Side-chain substitutions in a minibinder against ComJ

The target was Competence protein J (ComJ) from an unclassified Paenibacillus.

Target sequence: MNIVARSKDIVVSYSQLCVYPAGTEEPFPDWTDEEVDQGFAWKNKSISSFEAMDDSRCIVAVAVEEGEPGAAAGAARSILVPFEVPADGKLSISSILSNTVEADVPPGSCGLVFNAVPGADGDAAEQPWTYIFALYPGYEGEAAILLQDEALDPPSPLLLAGMKT

Starting binder sequence: LKLSRKERKLIYMRKLKKRNEREYDRHYREITEAYKNGEIDDEEFEVLMRKLDFAMSFINRLP

Structure prediction before any mutation:
Amino acid sequence: MNIVARSKDIVVSYSQLCVYPAGTEEPFPDWTDEEVDQGFAWKNKSISSFEAMDDSRCIVAVAVEEGEPGAAAGAARSILVPFEVPADGKLSISSILSNTVEADVPPGSCGLVFNAVPGADGDAAEQPWTYIFALYPGYEGEAAILLQDEALDPPSPLLLAGMKT
Amino acid sequence: LKLSRKERKLIYMRKLKKRNEREYDRHYREITEAYKNGEIDDEEFEVLMRKLDFAMSFINRLP
């Protein structure tokens, strides 16, 4: 796993983390009931929010991977969405009232895999969850729930609101 | 006595809603008090209050 950014300073608020272009205003979506049930709100190719497992202080990591998208080792929830990194290669990740993680990643089309991993760094008392955002450059496939926990009840097909062909 | 998956999910989601509502009330008090005390300016206040609007939108989707 090629980690390109990491932070221990994120406190999740309102059970969500959003991935968006760096330097833009945080574009938290208006969730629908179906999006809550599927565990993510994808608003367009450059903006996706994911439900967090709780509202604790957490570790956020950004990774760049090669090959086919897959779940991170030890993940309890893993969600793949189609994504497009802006031309400057700069992404931000934050919760609603949190600090921001910034990452430099390859621009263009990718698969973005959100992973919720319990106690991945062995510090579960202080950060019970690690959220790994793994990017797979060149992926042009569909969204998928790679690992589903009991809190999800995704529709079939998954909802990608705002997508334009 | 074992609950079904759907019953466990509903209990979890209701607990999540109550936690987020308490966090919202706390943040609302803290932000409005900071504004009244001059600790944050109009621009910071507007940004923070817009963030709370997004939070409430999410909360309203929880059962």

All structures and binding outcomes described here were computed, and none was measured.

1. The first candidate carried p.Lys9Arg + p.Phe54Trp. In the binder's first helix, Lys9 had formed a salt bridge with target Asp37 and touched Ala151; in its second, Phe54 had rested on target Phe28. The pair was predicted to favor binding and became the working design. Arg9 kept the bridge, reached Asp153 and hydrogen-bonded to the Ala151 backbone, while Trp54 added Ile96 and a backbone hydrogen bond at Pro29. Both larger side chains offered extra hydrogen bonding, and either could have driven the gain.

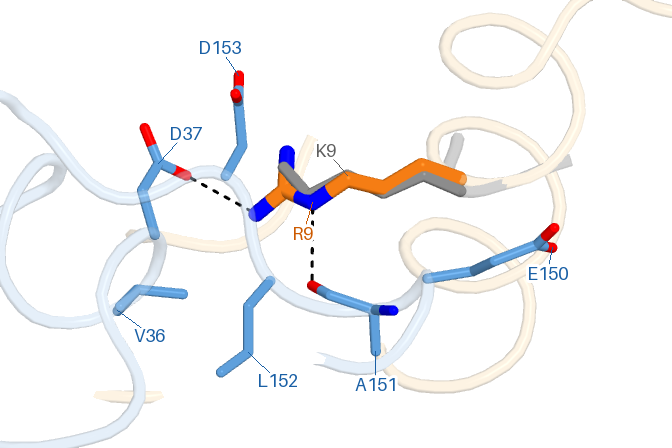
The binder's p.Lys9Arg substitution near target Asp37, Ala151 and Asp153, with the old side chain gray, the new one orange and target residues blue. In every panel, a dashed line is a polar contact in that particular model; some don't hold up in repeat predictions, and the text doesn't count them.

2. In p.Phe58Leu + p.Ile59Val, the outgoing Phe58 had contacted target Gln16, Trp31 and Val36, and Ile59 had touched target Tyr14. Versus the working design, predicted binding was far worse. Val59 still met Tyr14, but Leu58 lost Val36, suggesting that smaller side chains underfilled this largely nonpolar patch.

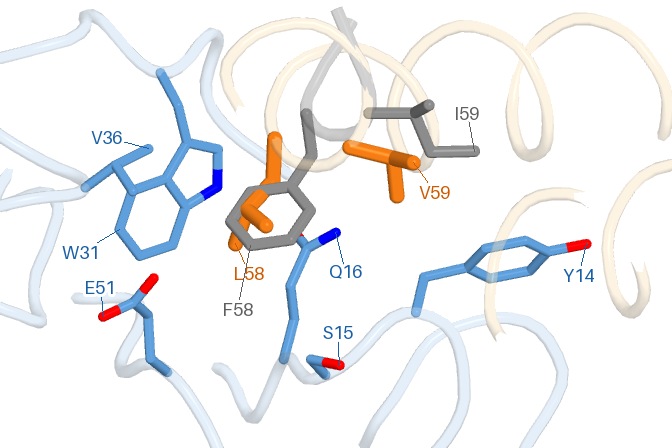
The p.Phe58Leu + p.Ile59Val substitutions near target Tyr14, Gln16, Trp31 and Val36.

3. The candidate p.Arg8His + p.Arg9Met replaced arginines that had paired with target Glu150 and Asp37, respectively. In the model, it looked like a large step backward. His8 only grazed Glu150, and Met9 packed against Ala151 and Asp153 without polar bonds. Losing both salt bridges to this acidic surface was the likely cause.

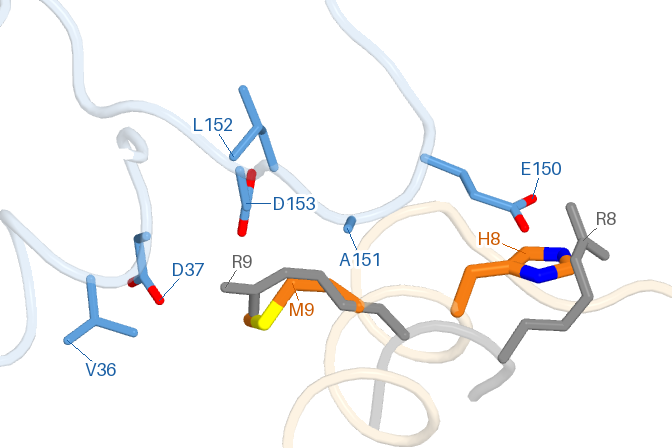
The p.Arg8His + p.Arg9Met substitutions near target Asp37, Glu150 and Ala151.

4. The substitution p.Arg61Asp altered the end of the second helix, where Arg61 had bridged to target Asp33, hydrogen-bonded to the Trp31 backbone and packed against Trp31, Thr32 and Val36. Predicted binding went down relative to the working design. Asp61 touched only Thr32; a short, negative side chain presumably lacked both the reach and the charge this site called for.

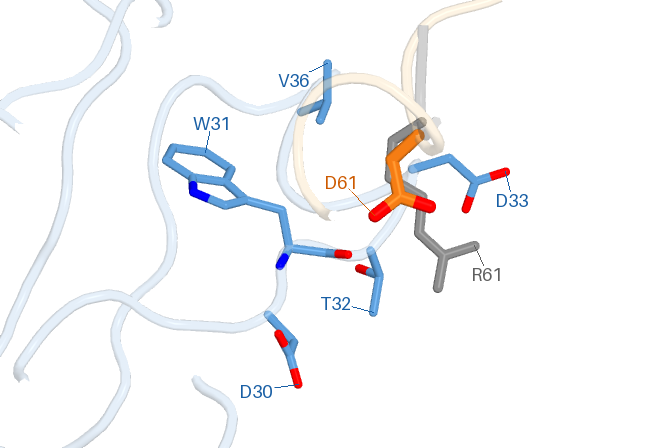
The p.Arg61Asp substitution near target Trp31, Thr32, Asp33 and Val36.

5. The pair p.Arg9Leu + p.Glu23Met removed the arginine bridging to target Asp37 and a glutamate lying against target Tyr14. Its computed influence on binding was neutral, and it was not retained. Leu9 kept only packing contacts, while Met23 spread over Ser13, Tyr14 and Asp55. A gain at position 23 may have offset a loss at position 9.

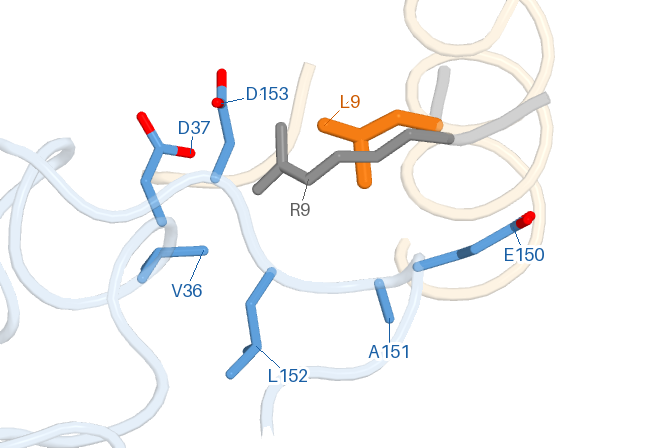
The p.Arg9Leu substitution near target Asp37, Ala151 and Asp153.

6. In p.Tyr12Ala + p.Phe58Ile, the binder exchanged the rings that had packed against target Ala151 and against Gln16, Trp31 and Val36. The candidate was expected to bind far worse than the working design. No reliable bound arrangement emerged, so new contacts could not be read. Removing an aromatic support from each helix may have been too costly.

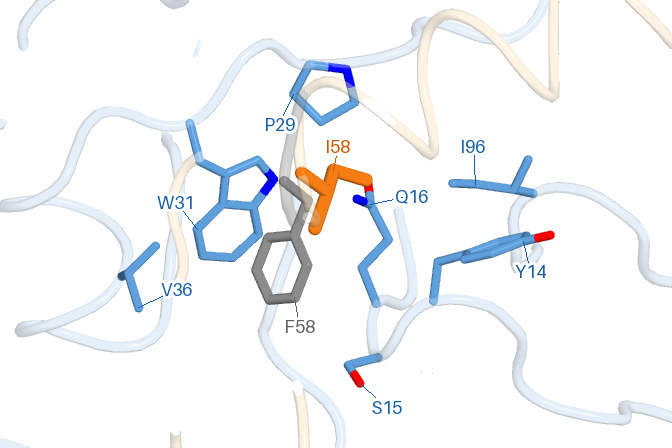
The p.Phe58Ile substitution near target Gln16, Trp31 and Val36.

7. The candidate p.Arg9Gln + p.Ala55Tyr changed the partner of target Asp37 and a small binder residue facing target Tyr14. It looked like a major setback in the prediction, which could not place the binder with confidence. Crowding by Tyr55 was plausible, but no contacts were available to separate it from the loss of charge.

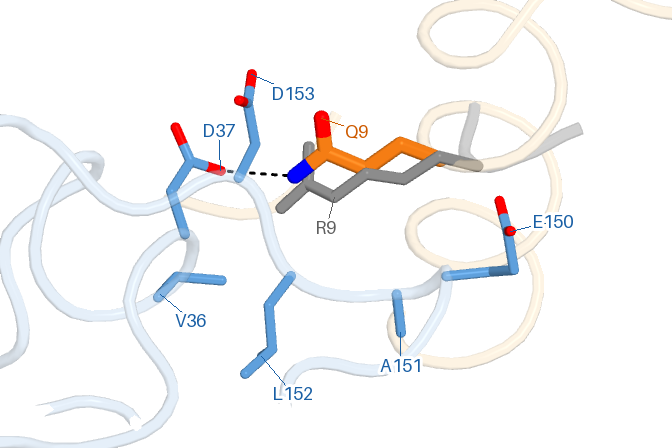
The p.Arg9Gln substitution near target Asp37, Ala151 and Asp153.

8. With p.Lys51Leu, the second helix gave up a lysine that had bridged to target Glu26, hydrogen-bonded to the Ile96 backbone and lain against Ile96 and Leu97. Predicted binding rose, and this became the working design. Leu51 nestled among Phe28, Ile96 and Leu97, while binder Arg50 took over the bridge to Glu26. This greasy patch apparently suited a hydrocarbon side chain better than a charged one.

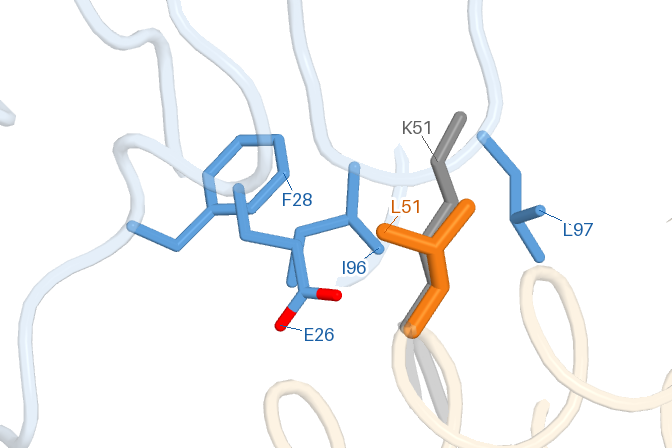
The p.Lys51Leu substitution near target Glu26, Phe28, Ile96 and Leu97.

9. In p.Glu23Ile + p.Leu52Ile, Glu23 had touched target Ser13 and Tyr14 close to the like-charged Asp55, and Leu52 had skimmed target Tyr14 and Leu97. The pair was predicted to disfavor binding strongly. Ile23 contacted Tyr14 and Asp55, and Ile52 met Tyr14, but the backbone hydrogen bond from binder Tyr24 to Tyr14 vanished. Isoleucine branches close to the backbone and may have disturbed the helices' fit around that tyrosine.

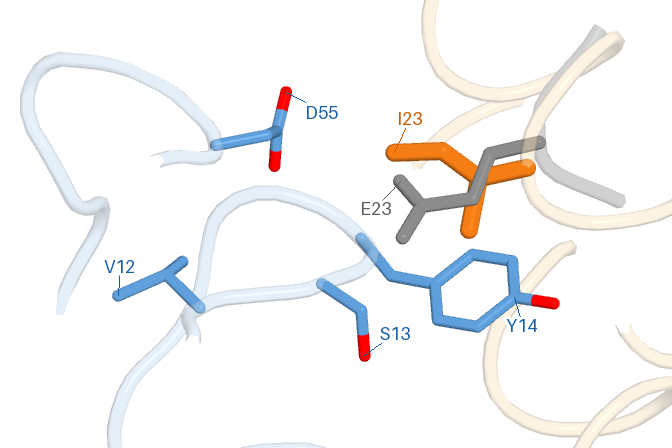
The p.Glu23Ile substitution near target Ser13, Tyr14 and Asp55.

10. The substitution p.Arg9Trp replaced only the arginine that had engaged target Asp37, Ala151 and Asp153. Versus the working design, modelled binding was worse. Trp9 packed against all of these and Leu152 and kept the hydrogen bond to the Ala151 backbone, but formed no salt bridge. Added bulk apparently did not make up for the missing charge.

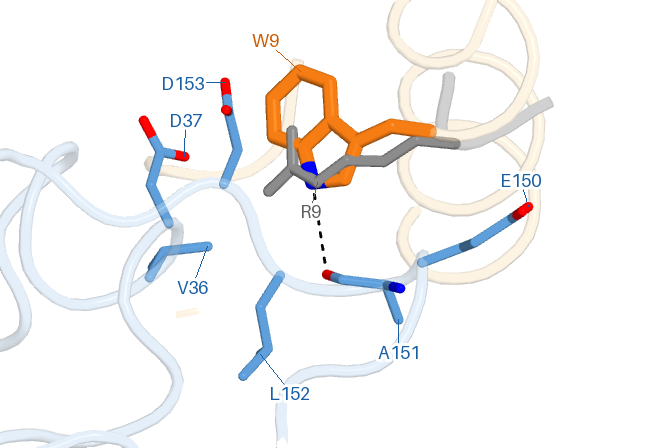
The p.Arg9Trp substitution near target Asp37, Ala151, Leu152 and Asp153.

11. The candidate p.Arg9Gln + p.Glu23Gln neutralized the arginine paired with target Asp37 and the glutamate near target Asp55. It looked like a step backward in the model. Gln9 hydrogen-bonded to Asp37, and Gln23 to the backbone of Val12 and Tyr14. These bonds and the removal of a like charge seemingly failed to repay the lost salt bridge.

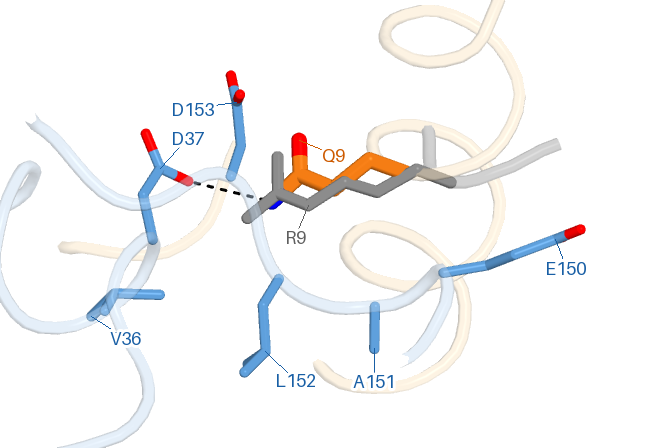
The p.Arg9Gln substitution near target Asp37, Ala151 and Asp153.

12. In p.His27Leu + p.Phe58Val, His27 had hydrogen-bonded to target Tyr14 and touched Leu97, while Phe58 had covered target Tyr14, Ser15, Trp31 and Val36. Predicted binding fell sharply, and no dependable complex was obtained. Every aliphatic replacement of Phe58 had fared badly, suggesting a need for the ring, although each came with a second substitution.

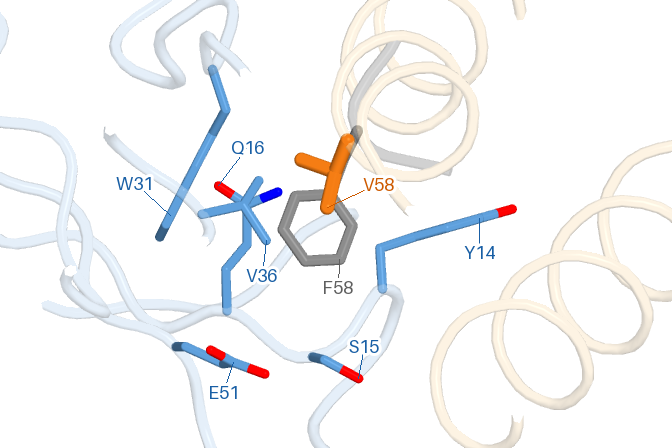
The p.Phe58Val substitution near target Tyr14, Ser15, Trp31 and Val36.

13. The substitution p.Leu48Gln changed a second-helix residue that had only brushed target Leu97. It had a neutral influence on predicted binding and was set aside. Gln48 packed against Leu97, and this marginal position probably tolerated either side chain.

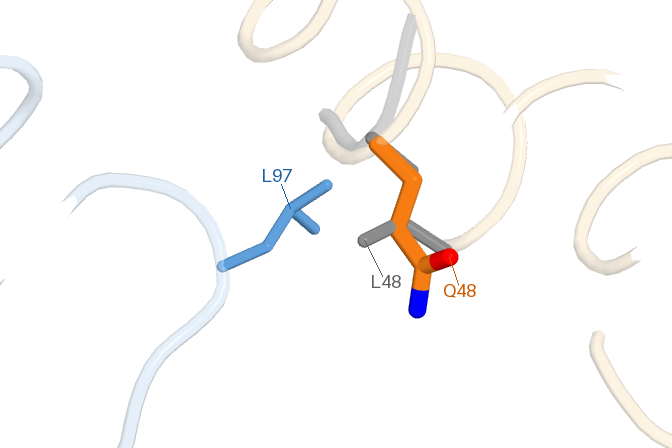
The p.Leu48Gln substitution near target Leu97.

14. The pair p.Arg8Met + p.Leu52Ile replaced the salt-bridge partner of target Glu150 and the leucine near target Tyr14 and Leu97. It was expected to bind far worse than the working design. Met8 scarcely reached Glu150, binder Arg5 also lost hold of that residue, and Ile52 touched Tyr14. Loosening at Glu150 was a likely cause, but Ile52 had appeared in another poor candidate and could have shared the blame.

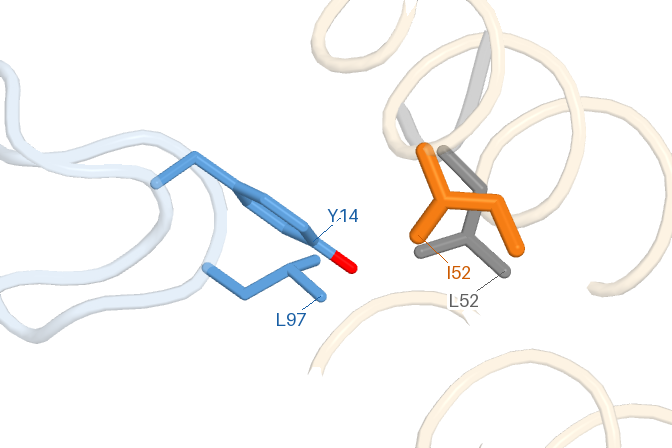
The p.Leu52Ile substitution near target Tyr14 and Leu97.

15. In p.Arg5His + p.Phe58Tyr, Arg5 had bridged to target Asp153 and hydrogen-bonded to the backbone of Glu150 and Leu152, while Phe58 had covered the patch around target Trp31. The prediction looked like a wash, leaving the working design unchanged. His5 kept the backbone bonds without the bridge, and Tyr58 preserved the ring's packing while hydrogen-bonding to target Glu51. That tolerance was consistent with an aromatic preference at position 58.

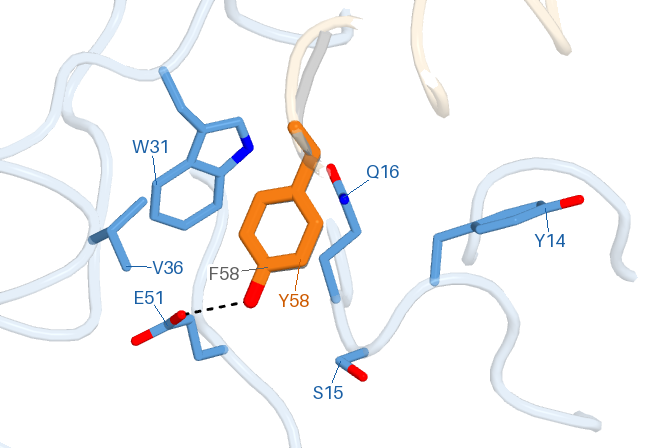
The p.Phe58Tyr substitution near target Tyr14, Trp31, Val36 and Glu51.

16. The candidate p.Leu16Thr + p.Ser57Gln altered a leucine at the fringe of target Ser15 and a serine hydrogen-bonded to target Asp30. Predicted binding went up, and both substitutions entered the working design. Thr16 remained peripheral, whereas Gln57 packed against Asp30 and Trp31 and bonded to the Trp31 backbone, a bond that binder Arg61 lost. Glutamine's longer reach was the more visible explanation, though neither substitution was tested alone.

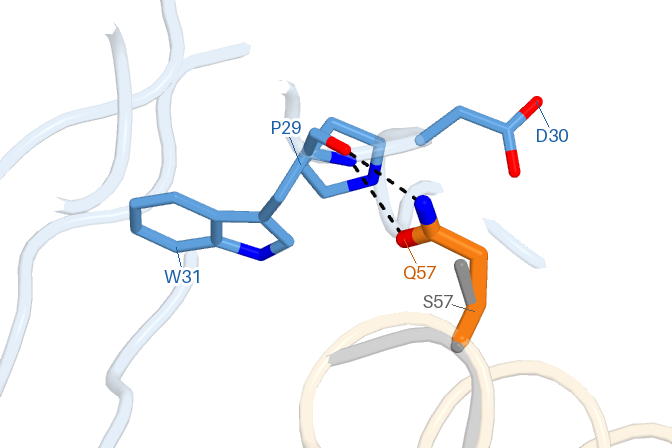
The p.Ser57Gln substitution near target Pro29, Asp30 and Trp31.

17. In p.Tyr24Phe + p.Arg50Glu, Tyr24 had held target Tyr14 through packing and a backbone hydrogen bond, and Arg50 had bridged to target Glu26. The computed influence on binding was neutral, and the pair was not adopted. Phe24 retained the same interactions, so the hydroxyl seemed dispensable. Glu50 put a like charge beside Glu26, and the contacts did not explain why no net penalty appeared.

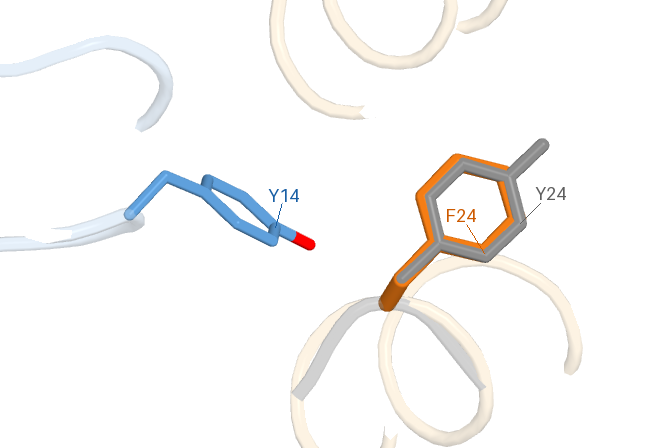
The p.Tyr24Phe substitution near target Tyr14.

The best design overall was candidate 16, carrying p.Lys9Arg + p.Leu16Thr + p.Lys51Leu + p.Phe54Trp + p.Ser57Gln. Its interface was modelled with confidence, and its predicted binding was far better than that of the starting design.

Final binder sequence: LKLSRKERRLIYMRKTKKRNEREYDRHYREITEAYKNGEIDDEEFEVLMRLLDWAMQFINRLP

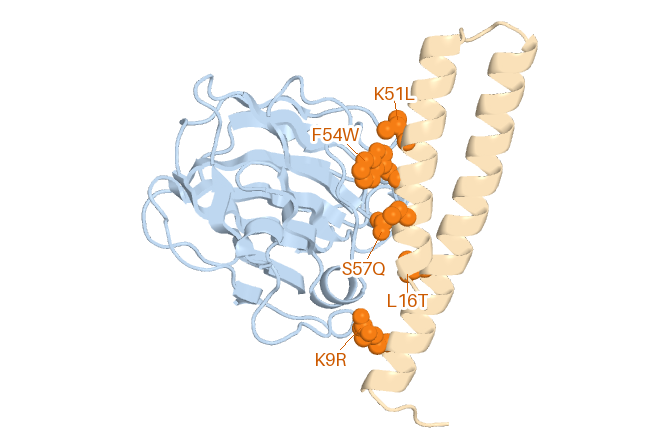
The whole final complex, with the target pale blue, the binder pale orange and the side chains that differ from the start as orange spheres.

For ComJ, the predictions favored a nonpolar core flanked by positive charges. In the binder's second helix, that meant leucine at 51 against target Phe28, Ile96 and Leu97, and an aromatic ring at 58 against Trp31 and Val36. Tryptophan at 54 and glutamine at 57, each introduced in a pair, covered the target loop from Phe28 to Trp31. Arginines at binder positions 8, 9 and 61 matched target Glu150, Asp37 and Asp33. Target Tyr14 was enclosed by binder residues including an aromatic at 24, His27, the small Ala55 and Ile59.

The predictions argued against an acid at binder position 61 and against trading the charge at 9 for bulk. On the weaker evidence of paired substitutions, they also disfavored losing Arg8, Tyr12 or His27, an aliphatic residue at 58, a large one at 55, and isoleucine at 23 or 52. Positions 5, 48 and 50 appeared more forgiving.